The target is an antibiotic biosynthesis monooxygenase from Bacteroidota. The site engaged by this antibody Fv spans parts of its helices and neighbouring strands, with a mix of charged, polar and hydrophobic side chains.

Target sequence: MMVRISEIDILPEFLNEYNAILKEEAAASVQKEPGVIAIFPMSMKEQPNQIRIVEIYADSAAYRSHLKTPHFRHYKTSTQKMVRSLKLVDMNALDREAMLHIFRKLK

Starting Fv: VH: EVQLVQSGAEVKKPGSSVKVSCKASGGIFKLLAISWVRQAPGQGLEWMGVINLDEDETNYAQKFQGRVTITADESTSTAYMELSSLRSEDTAVYYCARRDRNNYNRASWGQGTLVTVSS VL: NFMLTQPHSVSESPGKTVTISCTRSSGEGGLRNAQWYQQRPGSAPTTVIYEDGKRPSGVPDRFSGSIDSSSNSASLTISGLKTEDEADYYCQSNLILSNILVFGGGTKLTVL

The predicted pose of the binder on its target:
């Protein structure tokens, strides 16, 4: 299992457009790719241009396959002009069993 | 500290190929983007291409498309640049430059590899 | 993609201040994420400024960098010039999501 947090700073003039493209990309990825377990976008309450995305992939192969999809490539090309900075933070899942219970609580 | 150590100088004939190596130490090799940049005598820095190991992606400058191949061997933490159909104007110092995936801006440079193309 | 234009050469006396410009051609989003490299004769380039204005450890604070969005340009400023500062200086920016680097043509700094 591969877990990552993306830290993205978006130029303020593009924020609404970026959020729309990101929402479309996240939905397409989770719906179409069994190996994409989660793409969960968030923004900081006081700085909405500061985006945080929790990304969970089944494994490295699922991640590399995701990067080659048309919906991810569309996101990458469409949002290139909107991104001020990007930081990718690889994470360890400390409790995989708890994650299963968390997903059950969502309706 | 991250270090990049390149293979030694080479003398090549026109029409041949050269393969320059760049061994990385320090950091996590799979998280790197390794660029290749050359500098002909008296000229500026010219970006040739990049391999992003995390994304399994390569990009080449249009000028070198079709002649350059950039690869990597994760087991030896070594990137390679191969330039084919060499000409005299390919005489240059070839650099590898590493960028941290989480800080695309902070580069470390190899020492350079002189490739001389002569008859 | 875009191009970065630098003056071919600049010169100034020891102890003075010099500014080297780097102008981005056209392109959406403007110039951002500028790096500056120093290259002495016979040596590999070294980073003197990254992320527009940050200095790596070991680079003197007389080196500074800035971005001017209105002119779509970056600047490297070197104050208190020393003869050891005589070098070629390159600006570089990139397409952040694709790892494509763009270099300026370089500026030869002569310290007279």
């Amino acid at each position: 299992m591969m877990v990552r947090i993306s830290e993205i700073d978006i130029l303020p003039e593009f924020l609404n457009e970026y959020n729309a493209i990101l929402k479309e990309e996240a939905a397409a990825s989770v719906q179409k790719e069994p190996g994409v377990i989660a793409i969960f976008p968030m923004s900081m309450k006081e700085q909405p241009n500061q985006i945080r995305i929790v990304e969970i992939y089944a494994d490295s192969a699922a991640y590399r396959s995701h990067l080659k999809t048309p919906h991810f490539r569309h996101y990458k090309t469409s949002t290139q002009k909107m991104v001020r900075s990007l930081k990718l933070v690889d994470m360890n899942a400390l409790d995989r069993e708890a994650m299963l219970h968390i997903f059950r609580k969502l309706k | 500290e991250v270090q990049l150590v390149q293979s030694g100088a080479e003398v090549k004939k026109p029409g041949s190929s050269v393969k320059v190596s760049c061994k990385a130490s320090g950091g996590i090799f799979k998280l790197l983007a390794i660029s290749w940049v050359r500098q002909a005598p008296g000229q500026g820095l010219e970006w040739m291409g990049v391999i992003n190991l995390d994304e399994d992606e390569t990009n080449y400058a249009q000028k070198f498309q079709g002649r350059v191949t950039i690869t990597a061997d994760e087991s030896t933490s070594t990137a390679y640049m191969e330039l084919s159909s060499l000409r005299s104007e390919d005489t240059a110092v070839y650099y590898c430059a590493r960028r941290d995936r989480n800080n695309y801006n902070r580069a470390s440079w190899g020492q350079g590899t002189l490739v001389t193309v002569s008859s | 993609n875009f191009m970065l234009t630098q003056p071919h050469s600049v010169s100034e006396s020891p102890g003075k201040t010099v500014t080297i410009s780097c102008t981005r051609s056209s392109g959406e989003g403007g110039l951002r994420n500028a790096q500056w490299y120093q290259q002495r004769p016979g040596s590999a380039p070294t980073t003197v400024i990254y992320e527009d204005g940050k200095r790596p450890s070991g680079v003197p604070d007389r080196f500074s960098g800035s971005i001017d969005s209105s002119s779509n340009s970056a600047s490297l400023t070197i104050s208190g010039l020393k003869t050891e500062d005589e070098a070629d200086y390159y600006c570089q920016s990139n397409l952040i999501l694709s790892n494509i680097l763009v270099f300026g043509g370089g500026t030869k700094l002569t310290v007279l």

All structures here were modelled, so every effect on binding is a prediction, not a measurement. Numbering is sequential along each chain. Binder residues carry the prefix VH or VL, and unprefixed residues belong to the target. Each variant was built on the running best, initially the starting Fv.

## Variant 1: VL E28L

VL E28, in CDR-L1, lay against target K81 and formed a salt bridge with it. With leucine there, predicted binding was weaker than for the running best.

The variant could not be placed reliably on the target. Leucine can touch a lysine's hydrocarbon stem but cannot pair with its charge, which may explain the loss.

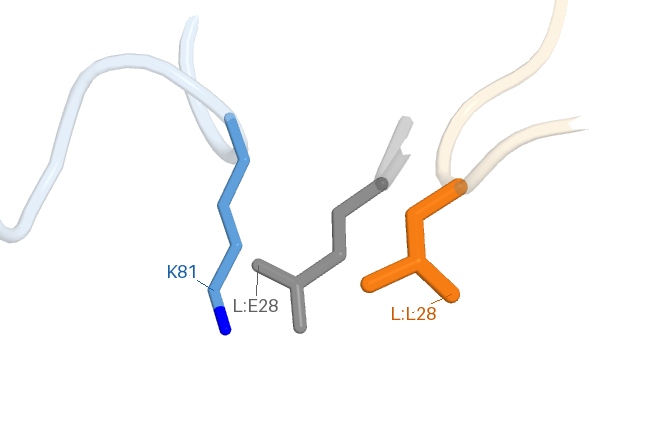
VL E28L is shown beside target K81, with the old side chain gray, the new one orange and the target residue blue. Each close-up shows one of several predicted models, with close polar atoms joined by dashes; a bond that most other predictions lack is treated as absent in the text.

## Variant 2: VL L97N

VL L97, in CDR-L3, nestled against target K76, Q80 and V83, while its backbone hydrogen-bonded to K76 and Q80. The asparagine variant's modelled grip was looser than before.

Its binding geometry was uncertain. Asparagine is close to leucine in size but polar, and probably suited this patch of valine and side-chain stems less well.

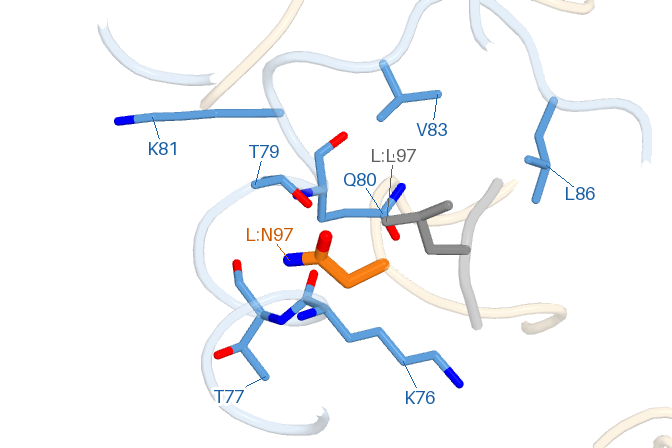
The VL L97N variant is overlaid on the earlier design's pose, among target residues including K76, Q80 and V83.

## Variant 3: VL L95H

Nearby, VL L95 rested on target Q80. If it were changed to histidine, the prediction suggested, binding would probably be compromised.

No dependable pose emerged. Histidine can hydrogen-bond to glutamine, but only when properly aligned, and leucine's nonpolar contact may have been easier to satisfy.

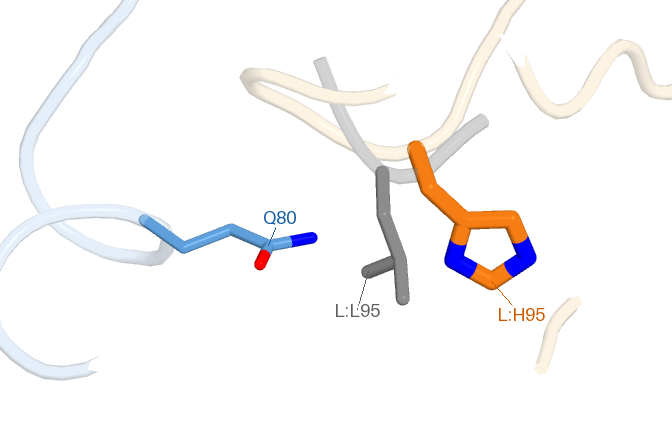
VL L95H is shown with target Q80.

## Variant 4: VH R101H, VL E28K and VL G29I

VH R101, in CDR-H3, lay on target L88 and formed a salt bridge with D90, though it sat near the like-charged R4. VL E28 paired with K81, and VL G29 grazed L11 and K81. With all three mutations in place, the binder was predicted to bind worse.

The new contacts were uncertain. A lysine facing K81 could be repelled, but no single mutation could be blamed.

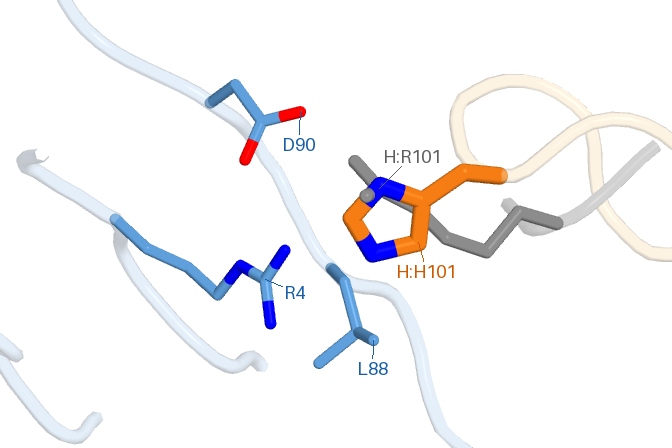
VH R101H appears with target R4, L88 and D90.

## Variant 5: VL R32Q, VL I96H and VL L97M

VL R32, in CDR-L1, hydrogen-bonded to the backbone of target Q80 and V83 and leaned on R84. VL I96 touched V83 and R84, and VL L97 covered K76, Q80 and V83. Against the running best, the triple mutant's computed binding was weaker.

It had no trustworthy pose. Shortening the arginine while replacing two branched hydrophobic residues may have disturbed the fit around V83.

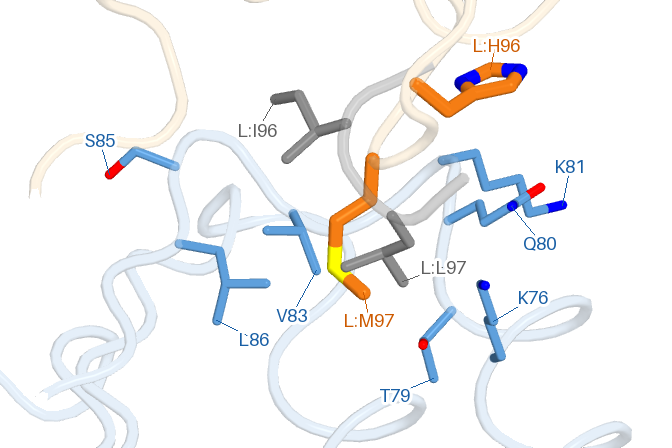
VL L97M and VL I96H are drawn with target residues including K76, Q80, V83 and L86.

## Variant 6: VL S98F

VL S98, in CDR-L3, only brushed target K76 and Q80. The phenylalanine variant's predicted grip was tighter than before.

The ring settled against K76, T77 and Q80, and VL I96 gained contact with L86. The larger side chain probably covered helical surface that serine could hardly reach. VL S98F was carried forward.

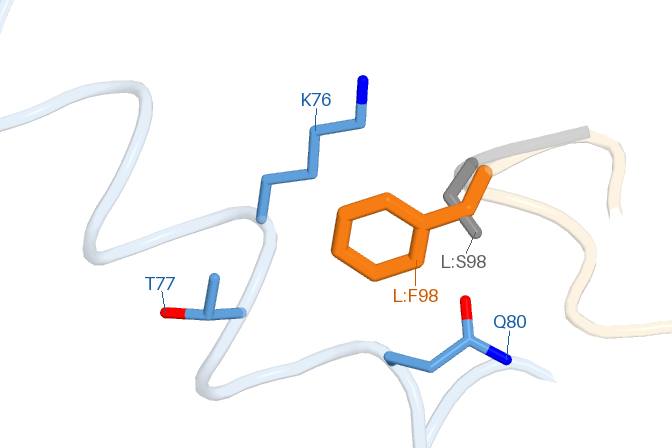
VL S98F is shown with target K76, T77 and Q80.

## Variant 7: VH D54E

VH D54, in CDR-H2, formed a salt bridge with target R4 and a hydrogen bond with Y63. Lengthening it to glutamate was expected to compromise binding.

Glutamate kept both interactions and added packing against Y63, so the contacts did not explain the loss. A more flexible side chain may cost more to hold in place.

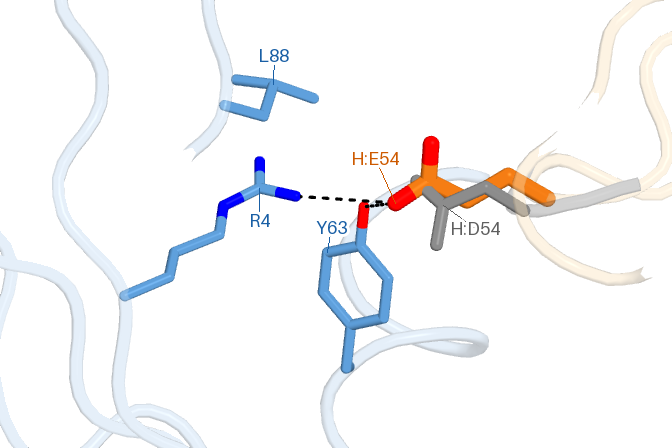
VH D54E appears with target R4, Y63 and L88.

## Variant 8: VH R101Y, VL L95I and VL L97I

VH R101 sat against target L88 and paired with D90, while both VL leucines touched Q80, and VL L97 also met K76 and V83. With these mutations, the binder was predicted to bind far worse.

Modelling gave no reliable arrangement. Tyrosine removes a charge, and isoleucine branches closer to the backbone than leucine, which could distort CDR-L3. Their effects could not be separated.

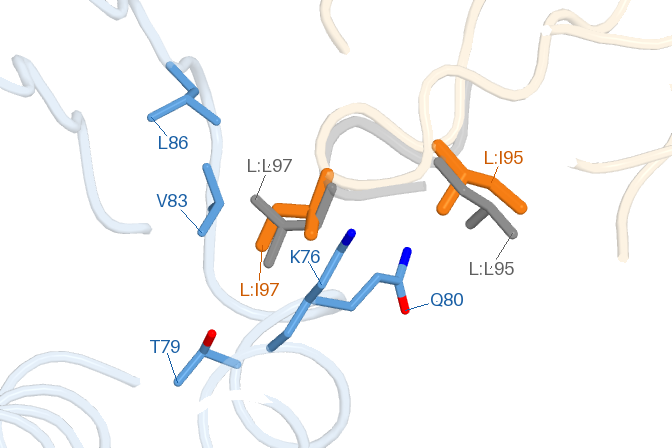
VL L97I and VL L95I are drawn with target K76, T79, Q80, V83 and L86.

## Variant 9: VH N102S, VL L31D and VL N33Y

VH N102, in CDR-H3, skimmed target K87 through D90. In CDR-L1, VL L31 had no lasting contact and VL N33 just reached R84. Compared with the running best, predicted binding was stronger.

VL Y33 now lay against R84, whereas VH S102 and VL D31 made only glancing contacts. VH Y104 gained a backbone-to-backbone hydrogen bond with L86 and contact with L88, and VH N105 bonded to the R84 backbone. VL E28 lost its packing and salt bridge with K81. A closer fit along the strand plausibly outweighed that loss, though the credit belonged to the set. All three mutations joined VL S98F in the running best.

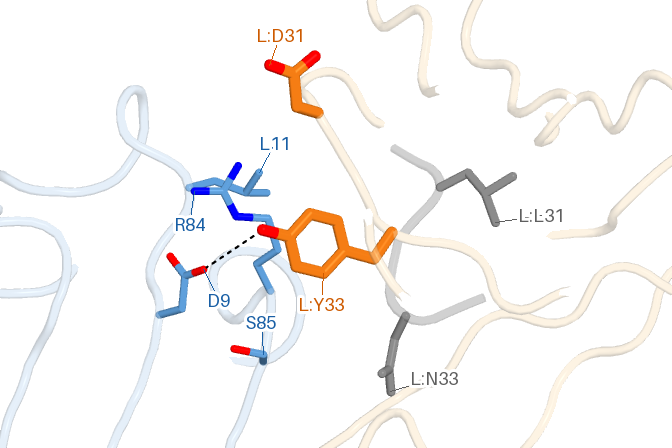
VL N33Y and VL L31D are shown with target D9, L11, R84 and S85.

## Variant 10: VH D54S

VH D54 still paired with target R4, and both hydrogen-bonded to and rested on Y63. The serine variant's modelled grip was far looser than before.

Its pose was unresolved. Serine is short and neutral, so losing the salt bridge was a likely cause.

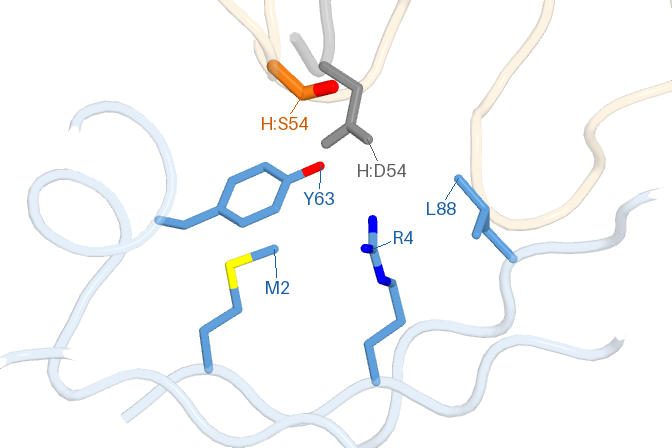
VH D54S appears with target M2, R4, Y63 and L88.

## Variant 11: VH S102D, VL G30F and VL N94H

VH S102 lightly touched target K87, VL N94 in CDR-L3 grazed Q80, and the backbone of VL G30 in CDR-L1 hydrogen-bonded to E13. If these mutations were made, binding would be expected to suffer greatly.

VH D102 still only brushed K87, and neither VL F30 nor VL H94 held a steady contact. VL Y33 gained contact with S85, but hydrogen bonds to the target backbone vanished between VH R101 and L88, VH Y104 and L86, and VL R32 and K81. Together, the mutations probably shifted the loops.

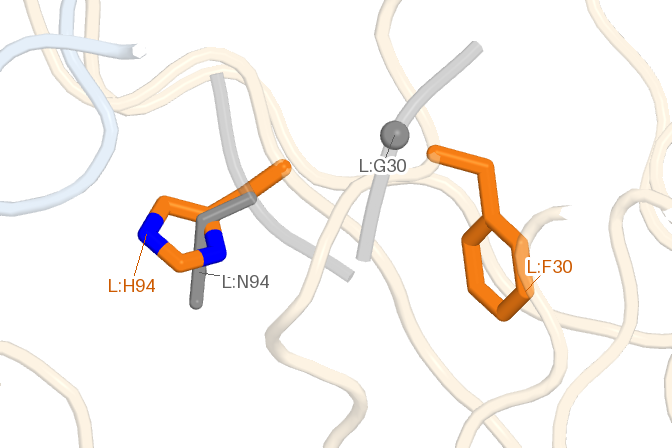
VL G30F and VL N94H are shown with the old binder overlaid on the new pose, and no target residue is near enough to be drawn.

## Variant 12: VH D54E

Glutamate was tried again on the newer running best, where VH D54 engaged target R4 and Y63. With it in place, the binder was predicted to bind worse.

The local interactions survived, while VL I96 lost contact with S85. As one possible explanation, the extra methylene may have nudged the whole Fv.

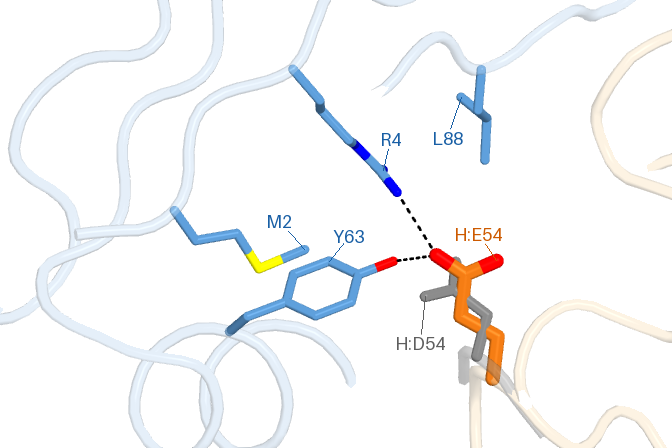
VH D54E is drawn with target M2, R4, Y63 and L88.

## Variant 13: VH D56Y

VH D56, in CDR-H2, made only slight contact with target R64. With tyrosine there, computed binding was far weaker than for the running best.

Tyrosine also scarcely touched R64, so the contacts did not account for the drop. Charges attract without touching, and aspartate may have helped that way.

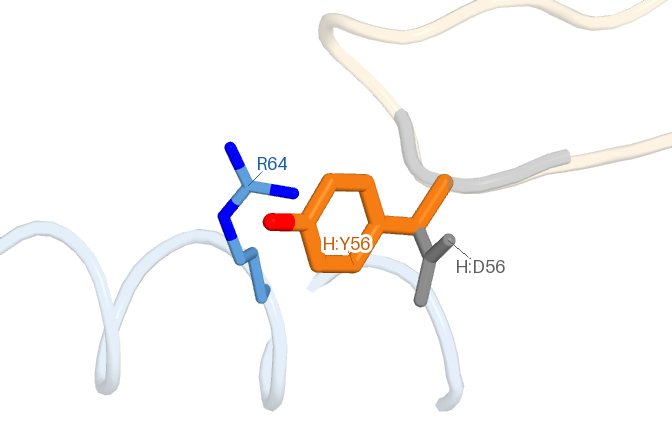
VH D56Y is shown with target R64.

## Variant 14: VL L97N

This mutation returned, now beside VL F98, with VL L97 still seated on target K76, Q80 and V83. The variant's predicted grip was far looser than before.

Asparagine added hydrogen bonds to T79 and the K76 backbone, but lost the V83 contact and the backbone bond to Q80. Although VL Y33 reached S85, VH D54 lost its salt bridge with R4, VL R32 left L11, and VL I96 lost its backbone bond to Q80. New polar bonds apparently could not replace leucine's hydrophobic fit.

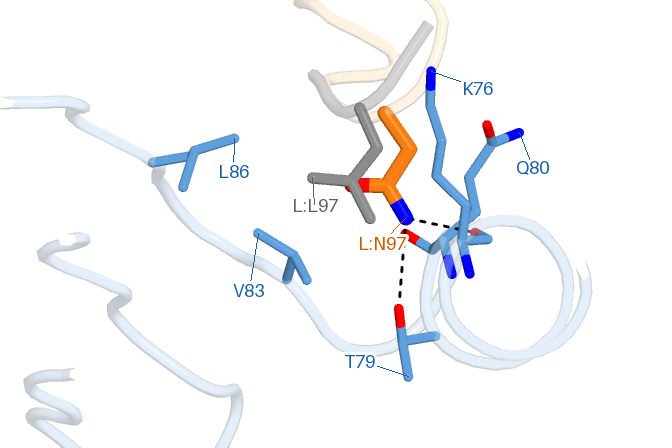
VL L97N appears with target K76, T79, Q80, V83 and L86.

## Variant 15: VL G30A

VL G30 hydrogen-bonded through its backbone to target E13. Adding alanine's methyl group was predicted to compromise binding severely.

The variant could not be positioned with confidence. Glycine permits backbone angles and close approaches that alanine disfavors, and the loop may have needed either.

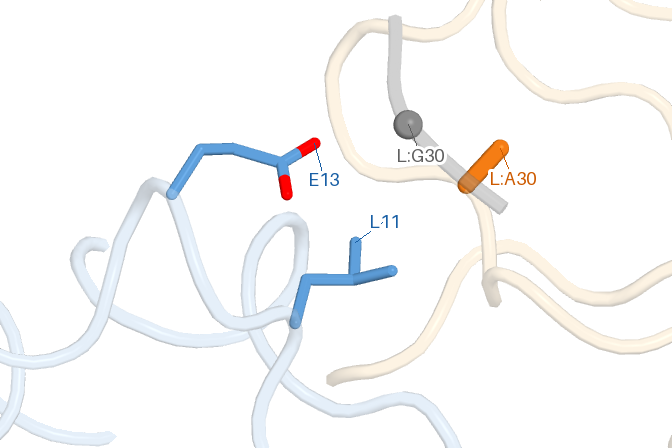
The VL G30A variant is overlaid on the earlier design's pose, with target L11 and E13 drawn.

## Variant 16: VH Y104G

VH Y104, in CDR-H3, lay across target L86 and L88 and shared a backbone hydrogen bond with L86. With glycine in its place, the binder was predicted to bind better.

VH G104 only grazed L86, and VL Y33 gained contact with S85. VH R101 lost both its salt bridge with D90 and its unfavorable closeness to R4. Removing the ring may have let the loop settle with less repulsion, but the contacts offered no clear explanation. The mutation was kept.

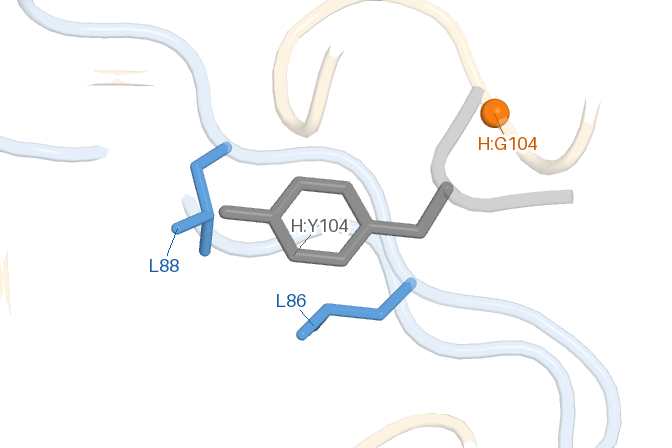
VH Y104G is shown with target L86 and L88.

## The resulting Fv

The best design overall was variant 16, combining VH N102S and VH Y104G with VL L31D, VL N33Y and VL S98F. Its predicted binding was far better than the starting Fv's, and its interface was modelled with confidence.

Final Fv: VH: EVQLVQSGAEVKKPGSSVKVSCKASGGIFKLLAISWVRQAPGQGLEWMGVINLDEDETNYAQKFQGRVTITADESTSTAYMELSSLRSEDTAVYYCARRDRSNGNRASWGQGTLVTVSS VL: NFMLTQPHSVSESPGKTVTISCTRSSGEGGDRYAQWYQQRPGSAPTTVIYEDGKRPSGVPDRFSGSIDSSSNSASLTISGLKTEDEADYYCQSNLILFNILVFGGGTKLTVL

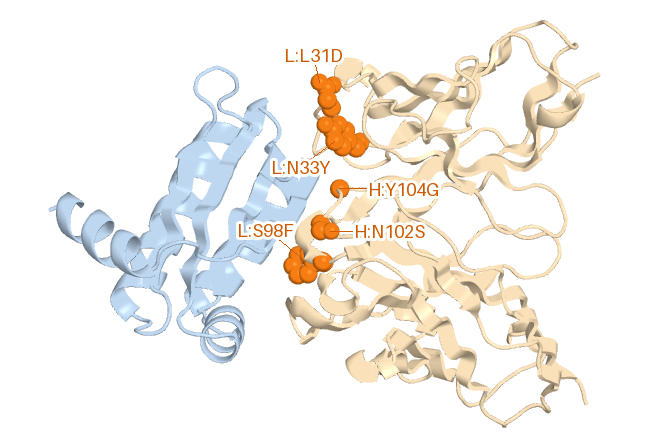
The whole final complex is shown with the target pale blue, the binder pale orange and side chains that differ from the start as orange spheres.

## What this target wants from a binder

The predictions favored a hydrophobic CDR-L3 against target K76, T77, Q80 and V83, with leucine at VL 95 and VL 97 and a large aromatic at VL 98. They also favored an acidic CDR-H2. In the final model, VH D54 paired with R4, VH D56 with R64, and the unvaried VH E55 and VH E57 with K76.

Along the strands, the favored design placed VL Y33 against R84 and S85, hydrogen-bonded to D9, while VH R101 and VH N105 bonded to the target backbone. Glycine was preferred at both VL 30 and VH 104.

The predictions argued against polar replacements for the CDR-L3 leucines, removing the charge at VH 54 or VH 56, and adding a side chain at VL 30. Even glutamate at VH 54 was disfavored, suggesting that length mattered there as well as charge.